# Substitutions in an antibody Fv directed at ATP synthase subunit epsilon

The starting design is an antibody Fv modeled against subunit epsilon of the F0F1 ATP synthase from Marinilabiliaceae, or possibly one domain of it. All structures and binding effects described here are computed, and none is measured.

Target sequence: MDLNLEIITPQKILYSADVGLIQLPGINGSFTVLKNHAAIVSKLVKGKIRVIGKDGKESFFNCANGIFECKNNKATILLDSYKI

Starting heavy and light chains: VH: QVQLVQSGGEVKKPGASVKVSCKASGYTFTDHYISWVRQAPGQGLEWMGWISPESGKTNYEQKFQGRVTMTTDTSTGTAYMELRSLTSDDTAVYYCARTVSFEEFPGDGGIMDVWGQGTTVTVSS VL: DIQLTQSPDSLAVSLGERATINCKSSQSLRKDFNGPDRLAWYQQKPGQPPKLLIYWADIRASGVPDRFSGSGSGTDFTLTISSLQAEDVAVYYCQQDYSSPWTFGGGTKVDIK

Numbering runs sequentially along each chain and follows no antibody scheme. Binder residues are labeled heavy or light.

Heavy CDR-H3 lies along a target strand, making backbone hydrogen bonds to target Phe60 and Asn62, and also packs against target Tyr82 and Ile84. Light Trp56 and Ile59 cover target Gln11 and Lys12, with CDR-L1 beside target Ile13. Heavy Asp31, heavy Glu54 and light Asp58 form salt bridges with target Lys46, Lys48 and Lys12, respectively. Each round modifies the template, the best design up to that point.

## Round 1: tyrosine in place of heavy Ser101, threonine in place of heavy Ile111, alanine in place of light Gly35

Heavy Ser101 makes a backbone hydrogen bond with target Asn62, heavy Ile111 packs against target Ile84, and light Gly35 grazes target Ile13 and Leu14. With these substitutions, predicted affinity falls sharply, and the template stays. No reliable pose emerges. Crowding or lost hydrophobic contact could be responsible, but the three effects cannot be separated.

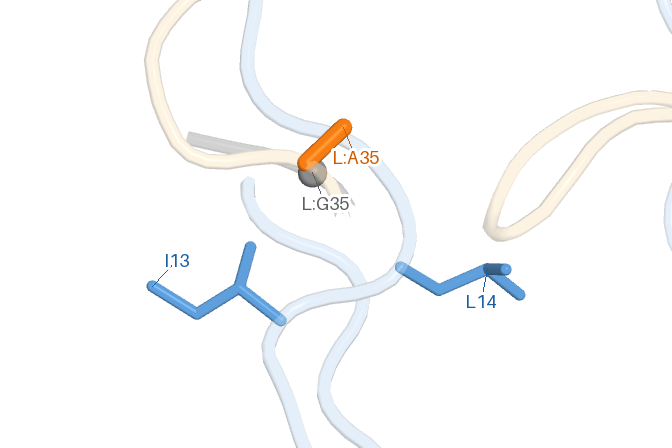
Alanine in place of light Gly35, overlaid on the template pose by target Ile13 and Leu14, with old side chains gray, new ones orange and target residues blue throughout the close-ups. In every panel, a dashed line is a polar contact in that particular model; the text counts only contacts that most of the models share.

## Round 2: phenylalanine in place of light Gly35

Light Gly35 makes only marginal contact with target Ile13 and Leu14. Put simply, phenylalanine here is predicted to make the binder stick much less tightly, and it is dropped. The ring does pack against target Leu14 and Tyr15, so the contacts do not explain the loss. The loop may need glycine's small size or backbone freedom.

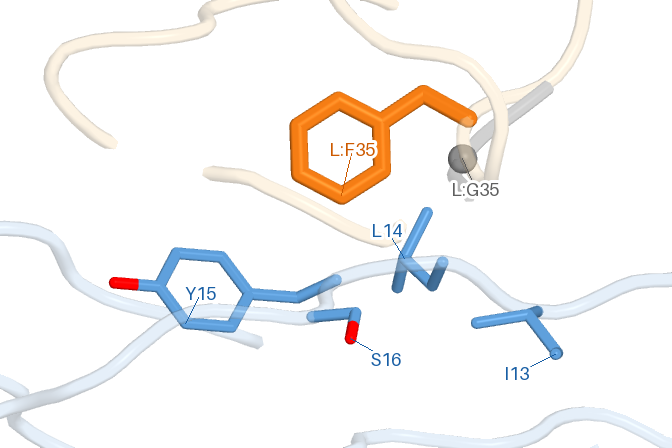
Phenylalanine in place of light Gly35, with target Ile13 through Ser16.

## Round 3: serine in place of heavy Arg98, isoleucine in place of heavy Val100, asparagine in place of light Pro36

Heavy Arg98 brushes target Lys83, heavy Val100 rests on target Tyr82 and Ile84, and light Pro36 skims target Lys12 through Leu14. Against the template, the variant is predicted to bind far more weakly and is set aside. Its placement is uncertain, and no single substitution can be blamed.

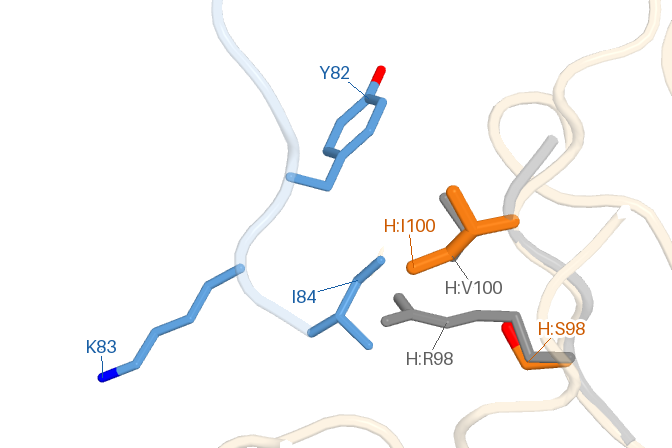
Isoleucine in place of heavy Val100 and serine in place of heavy Arg98, overlaid on the template pose by target Tyr82, Lys83 and Ile84.

## Round 4: valine in place of heavy Glu104

Heavy Glu104 forms a salt bridge with target Lys48 and a backbone hydrogen bond with target Phe60. When valine is modeled here, the complex is stabilized, and the variant becomes the template.

Valine keeps the backbone bond and packs against target Phe60 and Asn62, while heavy Phe102 gains contact with target Ile84. Valine favors extended backbones, so strand pairing and nonpolar packing plausibly outweigh the lost salt bridge.

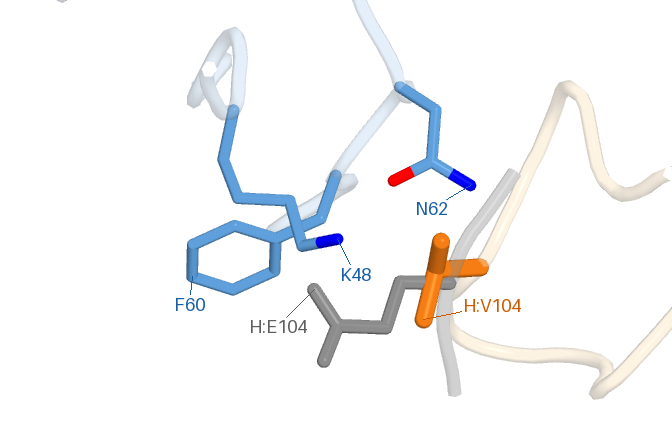
Valine in place of heavy Glu104, with target Lys48, Phe60 and Asn62.

## Round 5: isoleucine in place of heavy Phe105, leucine in place of light Phe33, arginine in place of light Asn34

Heavy Phe105 packs against target Glu58 and Phe60. Light Phe33 contacts target Leu14, Tyr15 and Phe61 and bonds backbone to backbone with target Ser16, while light Asn34 grazes target Ile13 and Ser16. With these substitutions, computed affinity drops steeply, and the template stands. No dependable pose remains to show whether the lost rings or the added arginine matter more.

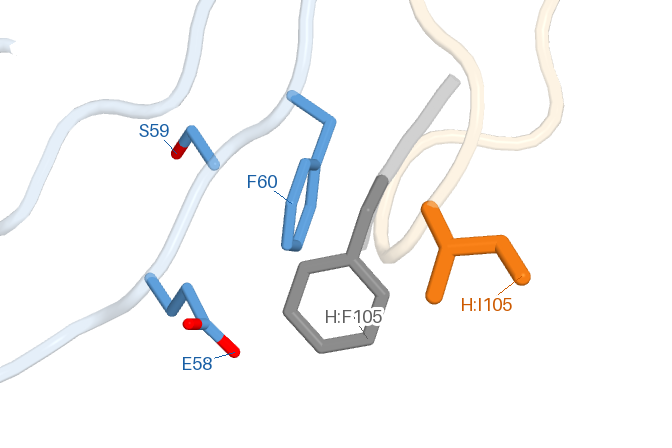
Isoleucine in place of heavy Phe105, with target Glu58, Ser59 and Phe60.

## Round 6: threonine in place of heavy Val100

Heavy Val100 packs against target Tyr82 and Ile84. Put simply, threonine is predicted to loosen the binder's hold greatly, and it is not kept. The variant has no convincing pose. Threonine matches valine's shape but swaps a methyl for a hydroxyl, which may lack a hydrogen-bond partner in this template.

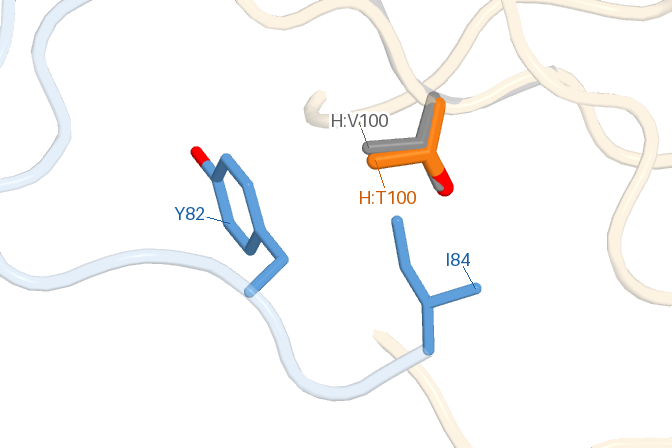
Threonine in place of heavy Val100, overlaid on the template pose by target Tyr82 and Ile84.

## Round 7: aspartate in place of heavy Ser101

Heavy Ser101 shares a backbone hydrogen bond with target Asn62. Compared with the template, the aspartate variant is expected to bind far more weakly and is discarded. It cannot be placed reliably. Although target Lys48 offers a positive charge nearby, this position may need a small, neutral residue, which would also fit the tyrosine variant of round 1.

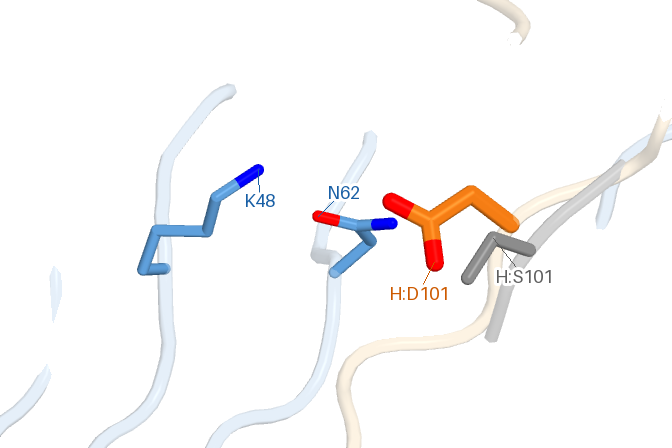
Aspartate in place of heavy Ser101, overlaid on the template pose by target Lys48 and Asn62.

## Round 8: glycine in place of light Pro36

Light Pro36 rests against target Leu14 in this template. When glycine is modeled here, the complex is strongly destabilized, so proline stays. No clear pose results. Proline restricts the backbone as well as supplying nonpolar surface, and it may hold CDR-L1 in shape.

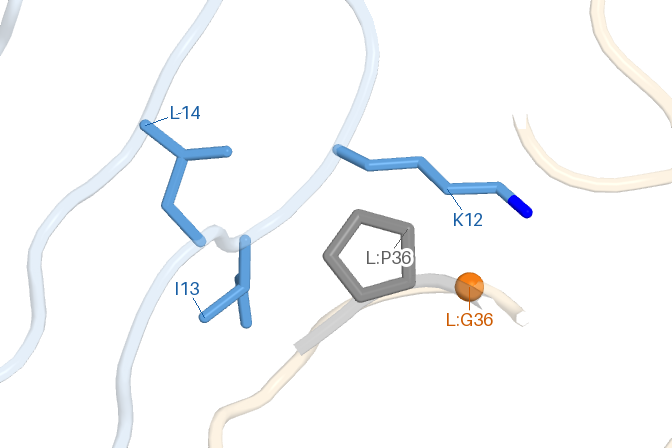
Glycine in place of light Pro36, overlaid on the template pose by target Lys12, Ile13 and Leu14.

## Round 9: glycine in place of light Asn34

Light Asn34 has only glancing contact with target Ile13 and Ser16. With glycine, predicted affinity rises, and the variant becomes the template. Glycine touches the same residues just as lightly, but neighboring light Phe33 now packs against target Ala17. The benefit is probably indirect, with glycine letting the loop settle against the strand.

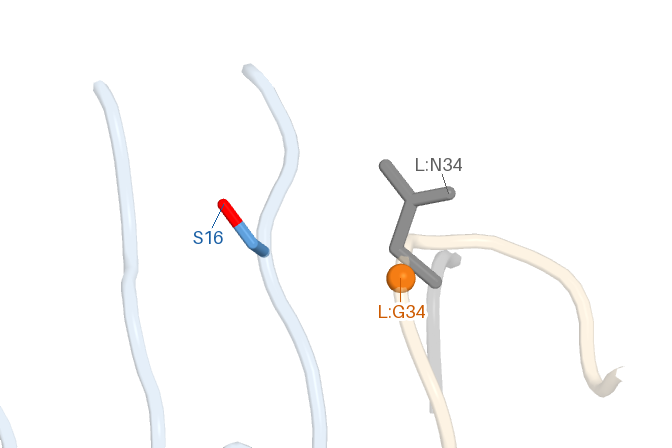
Glycine in place of light Asn34, with target Ser16.

## Round 10: isoleucine in place of light Phe33, methionine in place of light Gly34, tryptophan in place of light Pro36

Light Phe33 packs against target Tyr15 and Ala17 and pairs with the backbone of target Ser16. Light Gly34 skims target Ile13 and Ser16, and light Pro36 skims target Lys12 through Leu14. Put simply, the combination is predicted to stick far less tightly and is dropped. No trustworthy pose is found. Replacing both glycine and proline with bulky residues may distort the loop, though no effect is isolated.

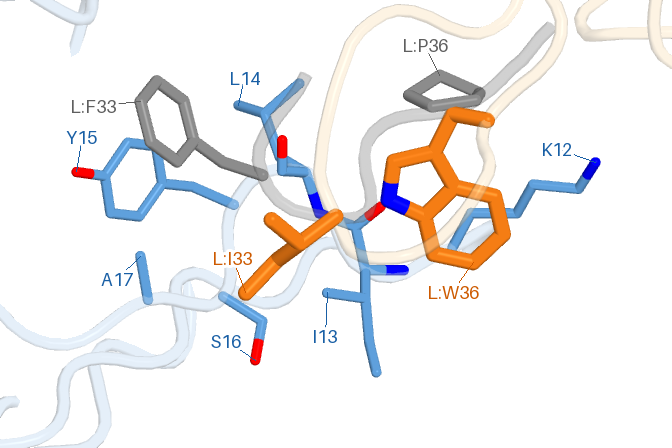
Tryptophan in place of light Pro36 and isoleucine in place of light Phe33, overlaid on the template pose by target Lys12 through Ala17.

## Round 11: tyrosine in place of heavy Asp31, methionine in place of heavy Ile111, glycine in place of light Ala61

Heavy Asp31 forms a salt bridge with target Lys46. Heavy Ile111 packs against target Ile84, which light Ala61 only brushes. Beside the template, this variant is predicted to bind much more weakly and is not retained. Its pose is unresolved. Loss of the charge pair or altered packing around target Ile84 could each contribute.

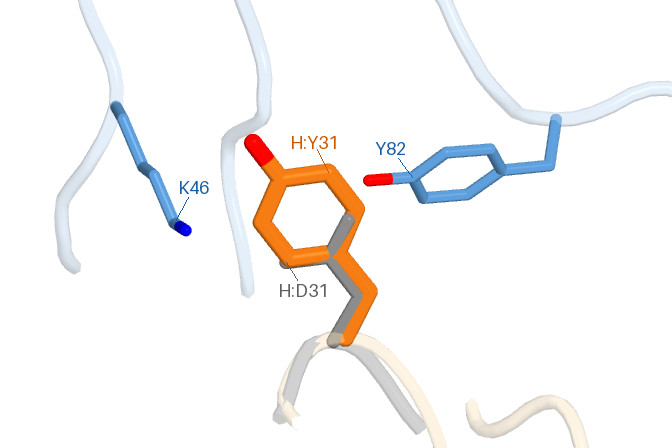
Tyrosine in place of heavy Asp31, overlaid on the template pose by target Lys46 and Tyr82.

## Round 12: tyrosine in place of heavy Pro106

Heavy Pro106 packs against target Ser59. When tyrosine is modeled here, the complex is destabilized, and the template is unchanged.

The binder shifts. Tyrosine packs against target Lys48, Phe60, Phe61 and Asn62, and heavy Glu103 and Val104 gain contacts. However, heavy Asp31 loses target Lys46, heavy His32 loses target Tyr82, and heavy Ser101 loses its bond to target Asn62. The new packing apparently fails to repay these losses.

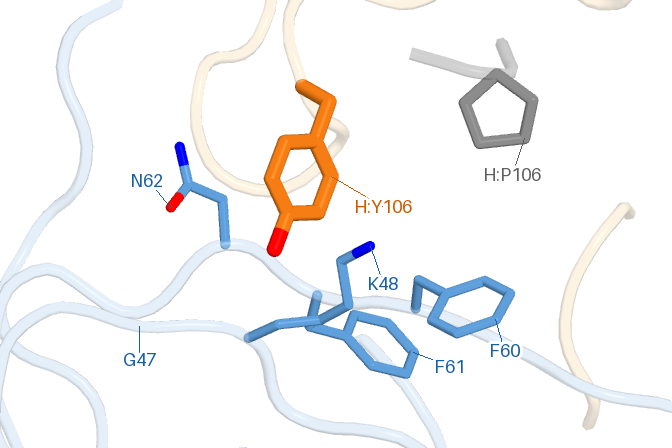
Tyrosine in place of heavy Pro106, with the template overlaid on the new pose by target Lys48, Phe60, Phe61 and Asn62.

## Round 13: serine in place of light Pro36, arginine in place of light Tyr55, asparagine in place of light Ser62

Light Pro36 grazes target Lys12 through Leu14. Light Tyr55, a framework residue, packs against target Ile84, whose backbone bonds to that of light Ser62. With these substitutions, predicted affinity falls heavily, and none is kept. No firm pose emerges. Losing the proline might suffice, as in round 8, but arginine may also suit the nonpolar target Ile84 poorly.

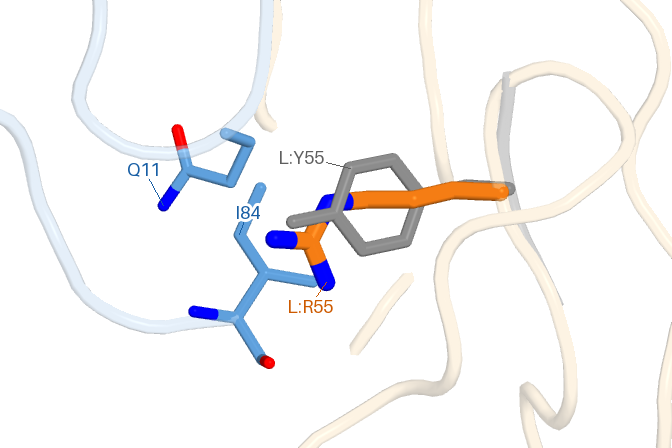
Arginine in place of light Tyr55, overlaid on the template pose by target Gln11 and Ile84.

## Round 14: arginine in place of heavy Phe105

Heavy Phe105 packs against target Phe60 and bonds to its backbone. Put simply, with arginine the binder is predicted to stick about as before, and the template stays. Both contacts persist. Arginine's long aliphatic stem can probably stand in for the ring, and it forms no salt bridge with nearby target Glu58.

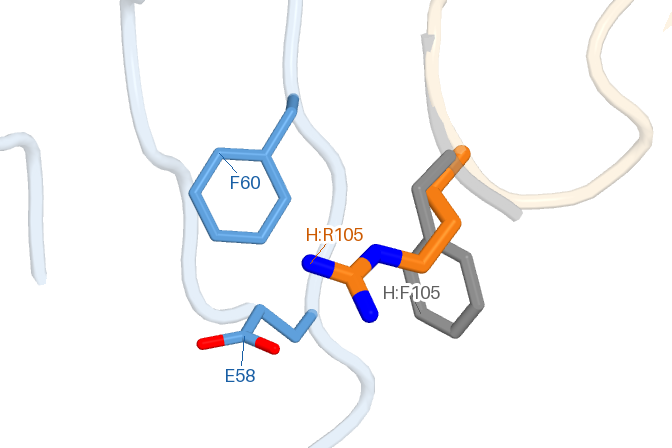
Arginine in place of heavy Phe105, with target Glu58 and Phe60.

## Round 15: glutamine in place of light Phe33

Light Phe33 contacts target Tyr15 and Ala17 and the backbone of target Ser16. The glutamine variant and the template are predicted to bind about equally, so phenylalanine remains. Glutamine loses target Ala17 but keeps the other two contacts, suggesting that backbone pairing matters more here than an aromatic ring.

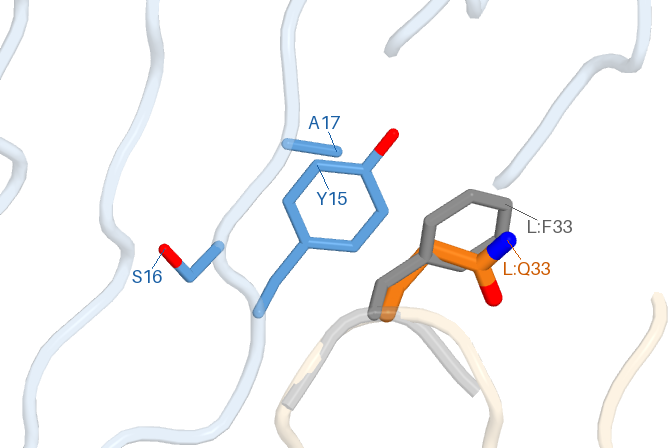
Glutamine in place of light Phe33, with target Tyr15, Ser16 and Ala17.

## Round 16: threonine in place of heavy Val100, glycine in place of heavy Asp113, tyrosine in place of light Phe33

Heavy Val100 packs against target Ile84, which heavy Asp113 only grazes. Light Phe33 lies on target Tyr15 and Ala17 and pairs with target Ser16. When these substitutions are modeled together, the complex is stabilized, and all three are carried forward.

Heavy Thr100 packs against target Tyr82 through Ile84 and hydrogen-bonds to the backbone of target Lys83. Heavy Gly113 remains peripheral, while heavy Arg98 gains a bond to the backbone of target Ile84. Light Tyr33 keeps target Tyr15 and Ser16. Heavy His32 loses target Tyr82, heavy Phe102 loses target Thr9, and light Ser62 loses its bond to target Ile84.

Threonine alone was strongly unfavorable in round 6, before light Gly34 was introduced, so its effect appears to depend on context. Removing heavy Asp113 may free heavy Arg98 and help the hydroxyl find a partner, but no substitution can be credited individually.

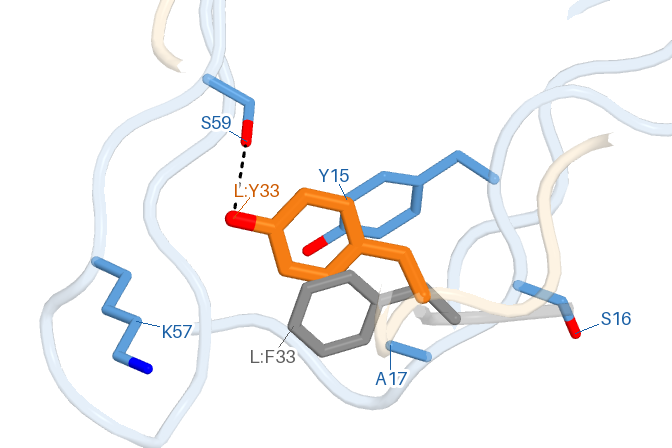
Tyrosine in place of light Phe33, with target Tyr15, Ser16, Ala17, Lys57 and Ser59.

## The final design

The round 16 variant is the best overall, with a confidently modeled interface and far stronger predicted binding than the start. It carries heavy Thr100, Val104 and Gly113 and light Tyr33 and Gly34.

Final heavy and light chains: VH: QVQLVQSGGEVKKPGASVKVSCKASGYTFTDHYISWVRQAPGQGLEWMGWISPESGKTNYEQKFQGRVTMTTDTSTGTAYMELRSLTSDDTAVYYCARTTSFEVFPGDGGIMGVWGQGTTVTVSS VL: DIQLTQSPDSLAVSLGERATINCKSSQSLRKDYGGPDRLAWYQQKPGQPPKLLIYWADIRASGVPDRFSGSGSGTDFTLTISSLQAEDVAVYYCQQDYSSPWTFGGGTKVDIK

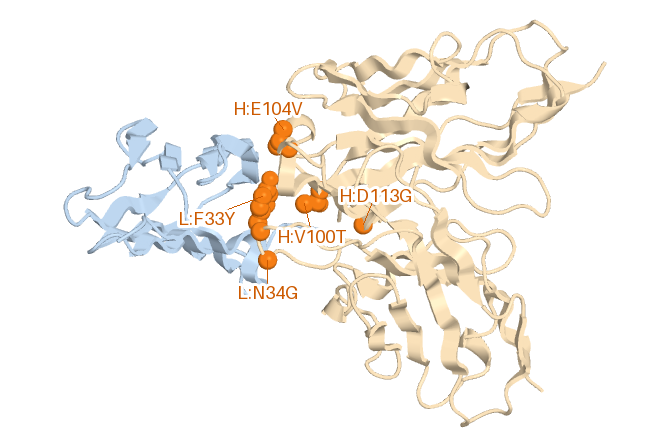
The final complex, with the target pale blue, the binder pale orange and side chains that differ from the start as orange spheres.

## What the predictions favor against this target

The predictions favor backbone pairing with two target strands: heavy 101 to 105 along target Phe60 to Asn62, and light 33 against target Ser16. Side chains at these sites are best small and neutral at heavy 101, with valine preferred to glutamate at heavy 104. Heavy 105 accepts phenylalanine or arginine, and light 33 accepts an aromatic residue or glutamine.

Target Ile84 sits against the hydrophobic heavy Ile111 and light Tyr55, while heavy Arg98 and Thr100 bond to the adjoining target backbone. That threonine is favored only in combination with the other final substitutions. Light Trp56 and Ile59 cover target Gln11 and Lys12, and heavy Asp31 and light Asp58 pair with target Lys46 and Lys12. These contacts persist in the final model, although none of these four residues is varied alone.

Loop shape appears to matter as much as direct contact, with glycine favored at light 34 and 35 and proline at light 36 and heavy 106. The predictions argue against aspartate at heavy 101, against removing those prolines, and against large rings at light 35 or heavy 106, even where they add packing.